# Mutations at a nanobody's interface with a MaoC-like protein

The binder covers a patch of a MaoC-like domain-containing protein from Alphaproteobacteria that includes the N-terminal segment, a β-strand with its adjoining loops, and nearby helical surface. Charged and hydrophobic side chains lie close together there.

Target sequence: MKKMIYYEDLSVGQKIEIGPISISEKEIIEFAKKFDPQPFHIDKEKAKDSLFGGLCASGWHTCSLYMRMLYDGLLIDLASLGSPGMNQIRWLKPLFPNETIKGELEIISKTPSKSKPNIGSMIIDSKVFNSNNELIMTLQSISIVRRKN

The binder is a nanobody (VHH) of 124 residues.

Starting sequence: QVQLVETGGGLVQPGGSLRLSCAASGFAFAARYMGWARQVPGKGLEWVSYISTSGTPYYQSSVKGRFTISRDNAKSTVYLQMNSLKPEDTAVYYCARWLFFHGPEGDTPILPYWGQGTQVTVSS

Computed backbone of the complex, before any changes:
Amino acid sequence: MKKMIYYEDLSVGQKIEIGPISISEKEIIEFAKKFDPQPFHIDKEKAKDSLFGGLCASGWHTCSLYMRMLYDGLLIDLASLGSPGMNQIRWLKPLFPNETIKGELEIISKTPSKSKPNIGSMIIDSKVFNSNNELIMTLQSISIVRRKN
Amino acid sequence: QVQLVETGGGLVQPGGSLRLSCAASGFAFAARYMGWARQVPGKGLEWVSYISTSGTPYYQSSVKGRFTISRDNAKSTVYLQMNSLKPEDTAVYYCARWLFFHGPEGDTPILPYWGQGTQVTVSS
Repeated sequence: MKKMIYYEDLSVGQKIEIGPISISEKEIIEFAKKFDPQPFHIDKEKAKDSLFGGLCASGWHTCSLYMRMLYDGLLIDLASLGSPGMNQIRWLKPLFPNETIKGELEIISKTPSKSKPNIGSMIIDSKVFNSNNELIMTLQSISIVRRKN
Repeated sequence: QVQLVETGGGLVQPGGSLRLSCAASGFAFAARYMGWARQVPGKGLEWVSYISTSGTPYYQSSVKGRFTISRDNAKSTVYLQMNSLKPEDTAVYYCARWLFFHGPEGDTPILPYWGQGTQVTVSS
């Protein structure tokens, strides 16, 4: 049995947890070789001398892990119509191999569409934490959600 | 496809025990709060117990101390050990995938998906 979550089912100020998800060294290197092959994302020895102090995930890989947590934790149940973008992303700390991350979302605002009465938009703030509960990334996104009516 | 399959229901005498199991598939089980809700005859659906992704359990007051929820993320399975069963525990028990919205007036649980249910009958 299934009950889809719509725009009207969510309220400003509500928070929801997402994750956990883990990341291996192999996954970090594979992503970086394809998408962000800077030395400190692919070469453990060169990464030791970097500002990060060791091999770490591309910030865009951390965003992809966030997206997976968001899907698994909420979007699978949400009447989502996608997103037109992000207002802000901040990478605050590196994500290292074999860490587990989790996230917290907060609904900041809701705006019904003036031109399309069956949809609305939401501003969502997200915080991503590592296994030591340190804040590693923040995001503010725009989510388009179907209305029940 | 998402599936939640409950087993372990049946007929027991008052004071008896049952262990419910729920096999989950088709979603990231380890990333979701899981739990149990029940449909008591003549009443609406009520929550019984839920468990966090890290294994922290929560119980409705009427079952606390008698019921124990647990999960095995490697097997994608959630369990409910029901001890000291009472006639008022008679219900269809549903395994559920949970969402929790934390707000200024407290937590708002939503059950976006639940299984077919298993009957528990406590009768002499």

All structures and outcomes described here are computed by a model, and none has been measured in an experiment. Numbering is sequential along each chain and follows no antibody scheme. Mutations are always in the binder, and each variant is compared with the parent sequence, the best design up to that point.

## Variant 1: P112D

P112, in the binder's CDR3, forms a backbone-to-backbone hydrogen bond with target K3 and rests against target D77. What happens when it becomes aspartate?

Result: The mutation is predicted to be strongly deleterious and is dropped. The model finds no reliable binding pose, plausibly because the new carboxylate repels target D77.

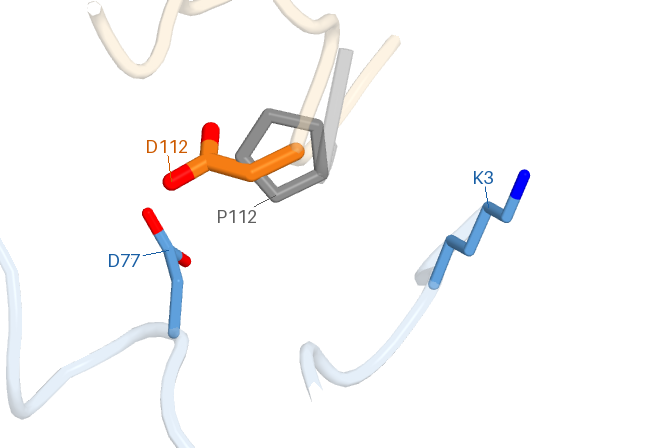
P112D is laid onto the parent's pose near target K3 and D77, with the old side chain gray, the new one orange and target residues blue. Here and below, any dashes link polar atoms that lie close in one sampled model; the discussion ignores those that don't recur across predictions.

## Variant 2: L111K

L111 in CDR3 only grazes target K3. How does lysine fare in its place?

Result: This variant is far inferior by the score, and leucine stays. No dependable complex emerges. A positive charge near the target's lysine-rich N-terminus may be costly, though the original contact is too slight to explain much.

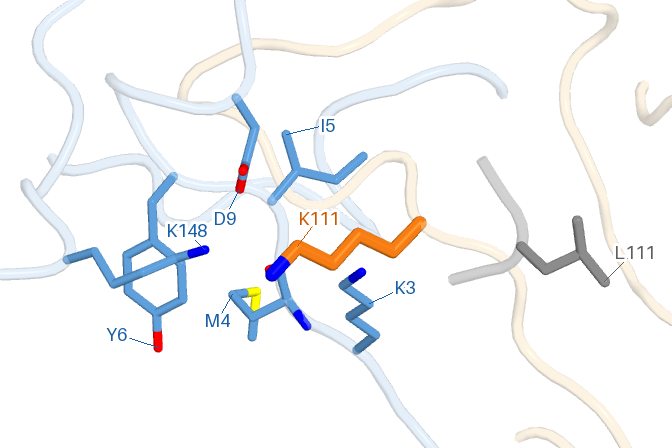
L111K is overlaid on the parent's pose beside target K3, M4 and I5.

## Variant 3: P112T

Binder P112 lies against target D77 while its backbone bonds to that of target K3. What does threonine do here?

Result: P112T is computed to be highly favorable and enters the parent sequence. T112 keeps the backbone bond, contacts target I5 and D77, and adds a hydrogen bond to D77. Binder H102 loses its packing against target K15. The gain likely comes from threonine's pairing of a hydroxyl that can bond to a carboxylate with a methyl group suited to a nonpolar neighbor.

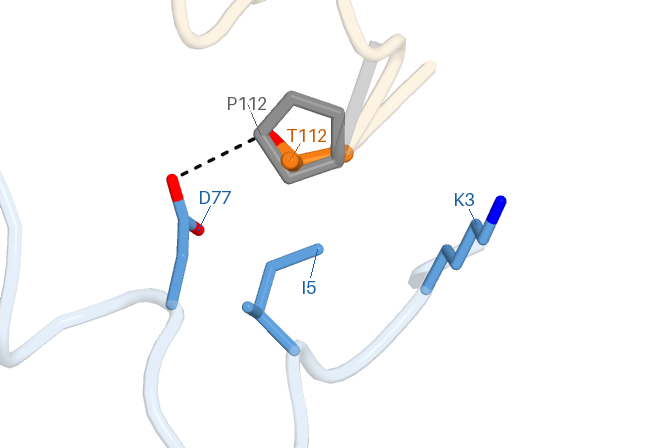
P112T is shown with target K3, I5 and D77.

## Variant 4: F101E

In the parent sequence, F101 of CDR3 nestles against target L10, Q14 and I16. What follows from replacing its ring with glutamate?

Result: The change is predicted to destabilize the complex severely, so it is discarded. The binder can no longer be placed with confidence. Burying a charge against leucine and isoleucine probably strips away water without supplying a compensating partner.

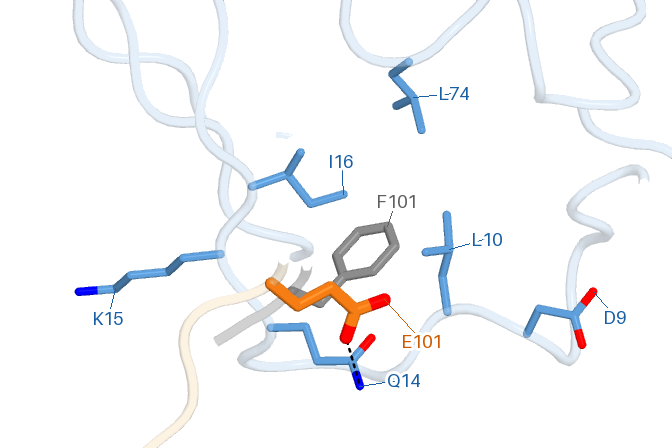
F101E appears among target L10, Q14, I16 and L74.

## Variant 5: T112R

Binder T112 touches target I5 and D77, with hydrogen bonds to D77 and the target K3 backbone. How does arginine compare?

Result: Arginine is computed to be very unfavorable, and threonine remains. The model settles on no clear pose. Although the charge complements target D77, such a long side chain may not fit where the two backbones meet.

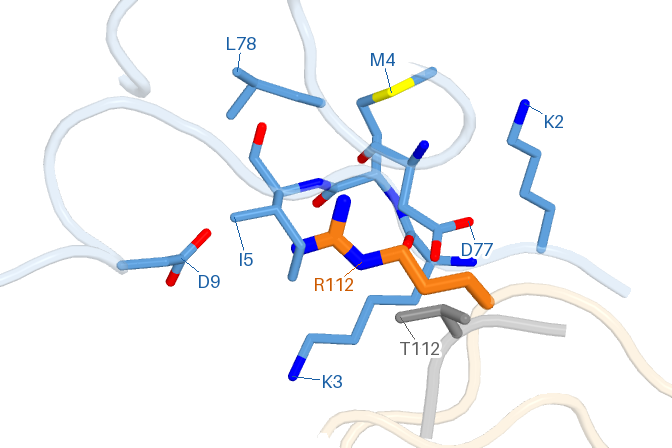
T112R is placed on the parent's pose near target K3, I5 and D77.

## Variant 6: R97D + F101Y

R97 in CDR3 forms a salt bridge with target D77, while binder F101 contacts target L10, Q14 and I16. What comes of reversing the charge at one site and adding a hydroxyl at the other?

Result: Together the mutations are predicted to be highly deleterious, and neither is kept. There is no trustworthy pose to inspect. Repulsion from target D77 and a poorly accommodated hydroxyl are both plausible causes, which this variant cannot separate.

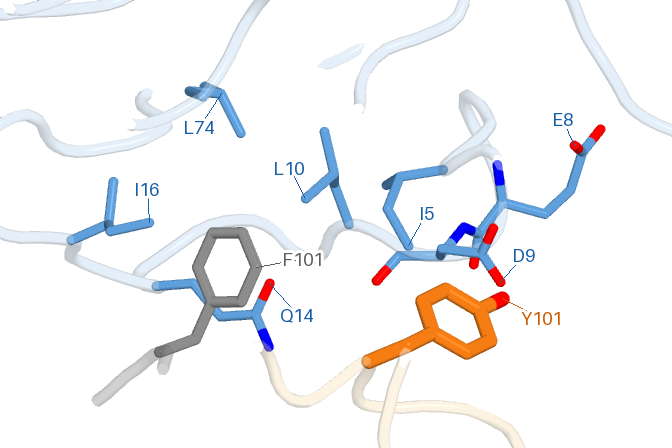
F101Y is laid onto the parent's pose beside target L10, Q14 and I16.

## Variant 7: F101Q

The ring of binder F101 sits against target L10, Q14 and I16. How does a neutral amide serve there?

Result: F101Q is inferior by the score, leaving the parent sequence unchanged. Q101 touches the same residues and hydrogen bonds to the backbone of target D9 and S11, while binder Y33 gains a bond to target E17. The added bonds apparently do not repay the loss of a hydrophobic side chain.

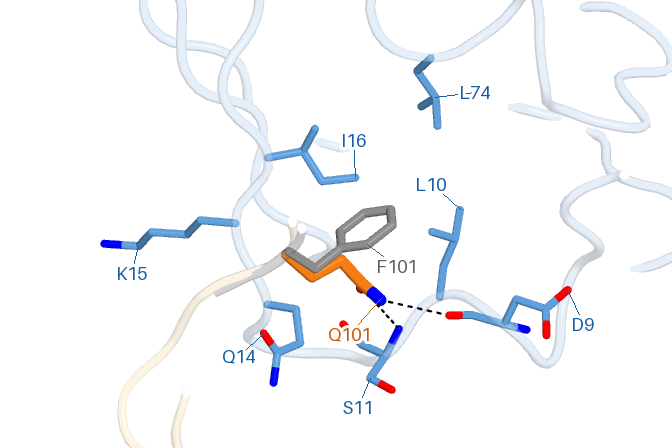
F101Q is shown with target D9, L10, S11, Q14 and I16.

## Variant 8: A31N

A31 in CDR1 makes only glancing contact with target G19 and D72. What is the effect of the larger, polar asparagine?

Result: The mutation is predicted to be roughly neutral and is not carried forward. N31 rests against target G19, a contact that seems to add little.

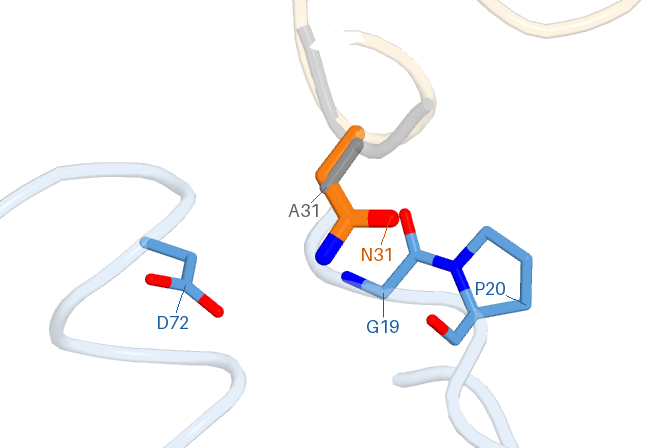
A31N appears beside target G19, P20 and D72.

## Variant 9: I110Q + L111Q

In CDR3, I110 leans on target K3 and I5, and L111 brushes K3. What if both become glutamine?

Result: The pair is computed to be unfavorable and is set aside. Q110 hydrogen bonds to target K3 but loses the earlier packing, and Q111 remains marginal. Elsewhere, binder Y33 bonds to target E17 and binder H102 meets target K15. Lost nonpolar contact may outweigh these gains, though either mutation could be responsible.

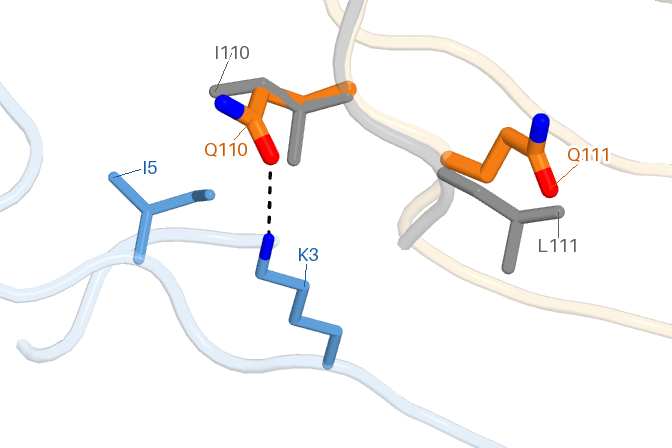
I110Q + L111Q is shown with target K3 and I5.

## Variant 10: R32H + F101I

R32 in CDR1 hydrogen bonds to the backbone of target D72, lies against target G73 and forms a salt bridge with target D77. Binder F101 contacts target L10, Q14 and I16. How do histidine and isoleucine perform in their places?

Result: By the score, this combination is far inferior, and the parent sequence stands. H32 retains only the bond to target D72, and I101 no longer reaches target L10, although binder H102 gains packing against target K15 and E17. The missing salt bridge and the reduced hydrophobic contact may both contribute.

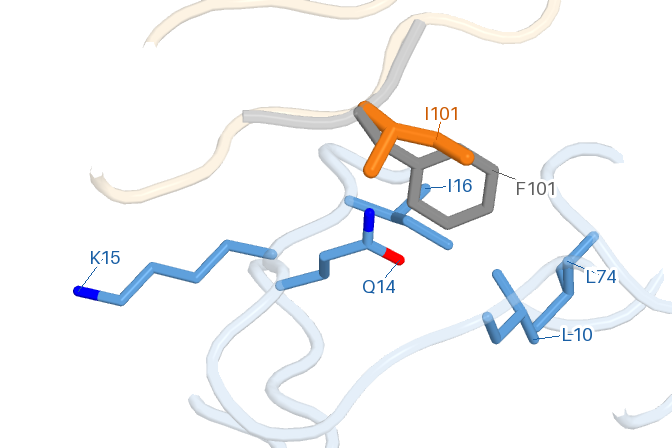
F101I appears among target L10, Q14, I16 and L74.

## Variant 11: R32S

Binder R32 spans target D72, G73 and D77. What happens when it alone is changed, this time to serine?

Result: R32S is predicted to destabilize the complex greatly and is rejected. No convincing pose remains. Serine is short and uncharged, so the outcome suggests that arginine's reach and charge help secure CDR1 against this acidic helical surface.

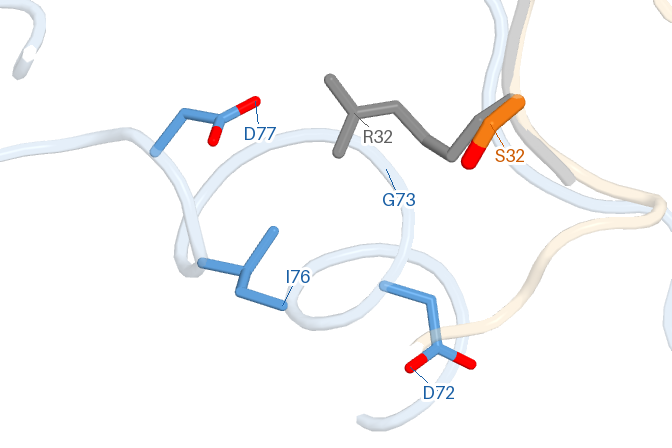
R32S is overlaid on the parent's pose near target D72, G73, I76 and D77.

## Variant 12: F101D + I110W

Binder F101 covers target L10, Q14 and I16, and binder I110 contacts target K3 and I5. What do aspartate and tryptophan bring to these sites?

Result: The variant is computed to be strongly unfavorable, and both mutations are dropped. Its placement on the target is uncertain. Aspartate may suffer as glutamate does at position 101, while the effect of the bulky tryptophan cannot be judged separately.

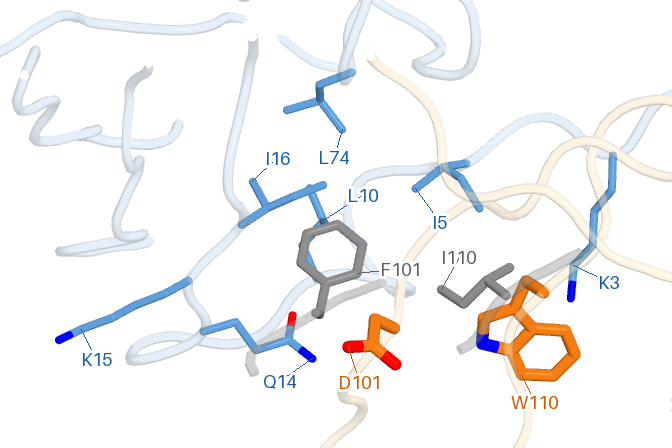
F101D + I110W is placed on the parent's pose with target K3, I5, L10, Q14 and I16.

## Variant 13: G103S

G103 in CDR3 skims target G13 and Q14. Does giving it a small side chain matter?

Result: G103S is about level with the parent sequence by the score, and glycine stays. S103 has no persistent target contact. Binder Y33 gains a bond to target E17 and binder H102 gains packing against target K15 and E17, while binder T112 loses touch with target I5. These shifts may be minor or may offset each other.

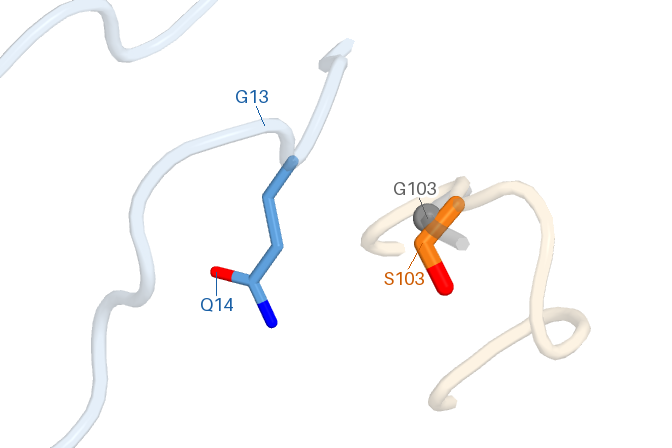
G103S is shown beside target G13 and Q14.

## Variant 14: F101L

Binder F101 presents an aromatic ring to target L10, Q14 and I16. How does the aliphatic leucine compare?

Result: F101L is predicted to be beneficial and joins the parent sequence. L101 keeps those contacts, binder Y33 bonds to target E17, and binder H102 settles against target K15 and E17. Those neighboring gains also appear with the neutral G103S, so they cannot be the whole explanation. Leucine probably fits more easily than the ring while preserving the hydrophobic character that glutamine and glutamate lack.

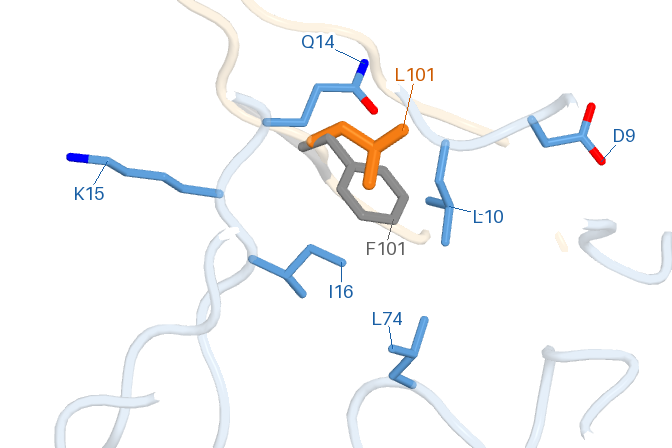
F101L appears among target L10, Q14, K15 and I16.

## Variant 15: W98F + F100V

Within CDR3, W98 has no lasting contact with the target, and F100 only brushes target K15 and I16. What happens when both shrink?

Result: The pair is predicted to stabilize the complex, and both mutations are carried forward. F98 still makes no consistent contact and V100 remains peripheral, but binder framework residue W114 now touches target K3. The contacts explain little here. An effect on loop shape is possible, and neither mutation can be credited alone.

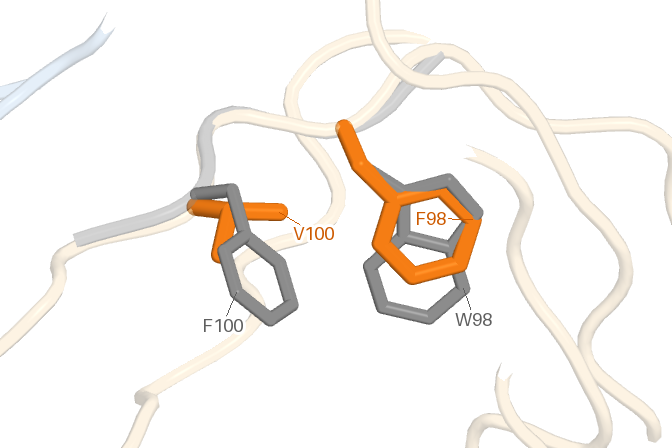
W98F + F100V is shown with no target residue close enough to be drawn.

## Variant 16: Y33N + V100F

Y33 in CDR1 rests against target E17 and hydrogen bonds to it, while binder V100 grazes target K15 and I16. What follows from placing asparagine at 33 and restoring phenylalanine at 100?

Result: This variant is computed to be unfavorable and is not adopted. N33 makes no stable target contact, binder L99 loses its packing against target I16, and binder H102 loses a hydrogen bond to target E17. Asparagine may be too short to reach E17, but the larger residue at 100 could also disturb its neighbors.

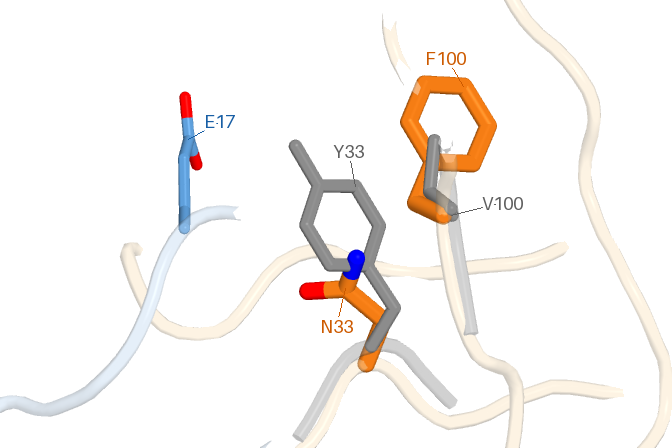
Y33N + V100F is shown with target E17.

## Variant 17: R97L + I110H

Binder R97 lies against target I76 and forms a salt bridge with target D77, while binder I110 contacts target K3 and I5. How do leucine and histidine fare?

Result: The combination is predicted to be deleterious, so the parent sequence is retained. L97 has no regular target contact, and H110 keeps only target I5. Binder R32 loses its interactions with target D72 and G73, and binder W114 parts from target K2. Removing the salt bridge may loosen the surrounding interface, though the histidine's share is unresolved.

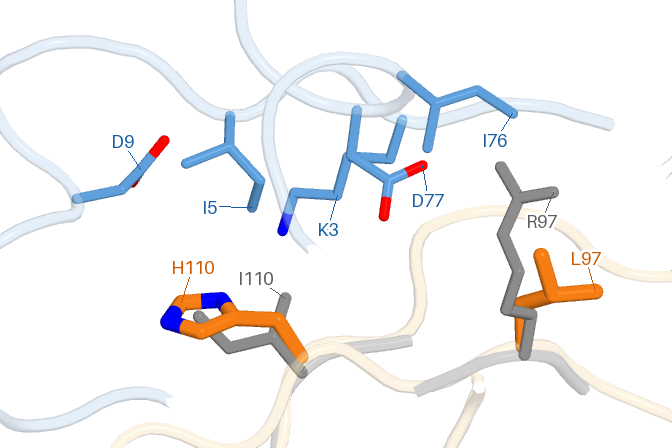
R97L + I110H appears with target K3, I5, I76 and D77.

## The final design: W98F + F100V + F101L + P112T

The best design overall is variant 15. It is far superior to the starting sequence by the score, and its interface is predicted with confidence.

Final sequence: QVQLVETGGGLVQPGGSLRLSCAASGFAFAARYMGWARQVPGKGLEWVSYISTSGTPYYQSSVKGRFTISRDNAKSTVYLQMNSLKPEDTAVYYCARFLVLHGPEGDTPILTYWGQGTQVTVSS

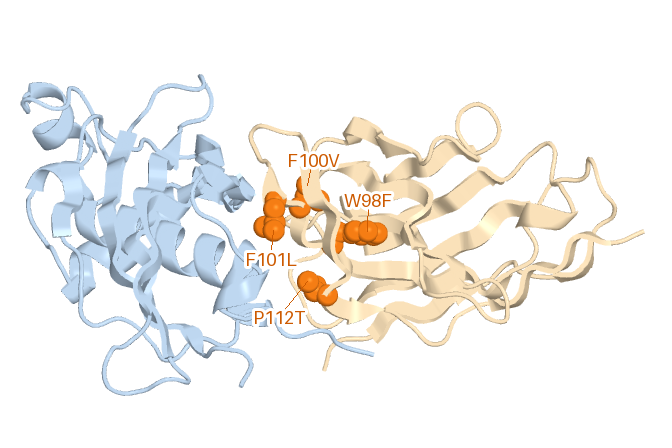
The whole final complex shows the target in pale blue and the binder in pale orange, with side chains that differ from the start as orange spheres.

## What this target wants from a binder

Around target D77, the predictions favor arginines at binder positions 32 and 97 for salt bridges, and a compact hydrogen bond donor, threonine, at 112. The evidence is more direct for R32 than for R97, which is only mutated in pairs.

Against target L10, Q14 and I16, they favor a hydrophobic residue at binder position 101, with leucine ahead of phenylalanine. Nearby, binder L99 covers target I5, I16 and L74, binder Y33 and H102 hydrogen bond to target E17, and H102 pairs with the backbone of target K15. Binder F98 and V100 are preferred as a pair despite little direct contact.

Along the target's N-terminus, the modelled interface uses backbone bonds from binder T112 and W114, with packing from binder I110 and Y113. The predictions favor keeping isoleucine and leucine at 110 and 111.

They argue against acidic or amide side chains at binder position 101, aspartate or arginine at 112, lysine at 111, and shortening R32. An extra hydrogen bond or a complementary charge appears to help only when the side chain also suits the space and polarity of its site.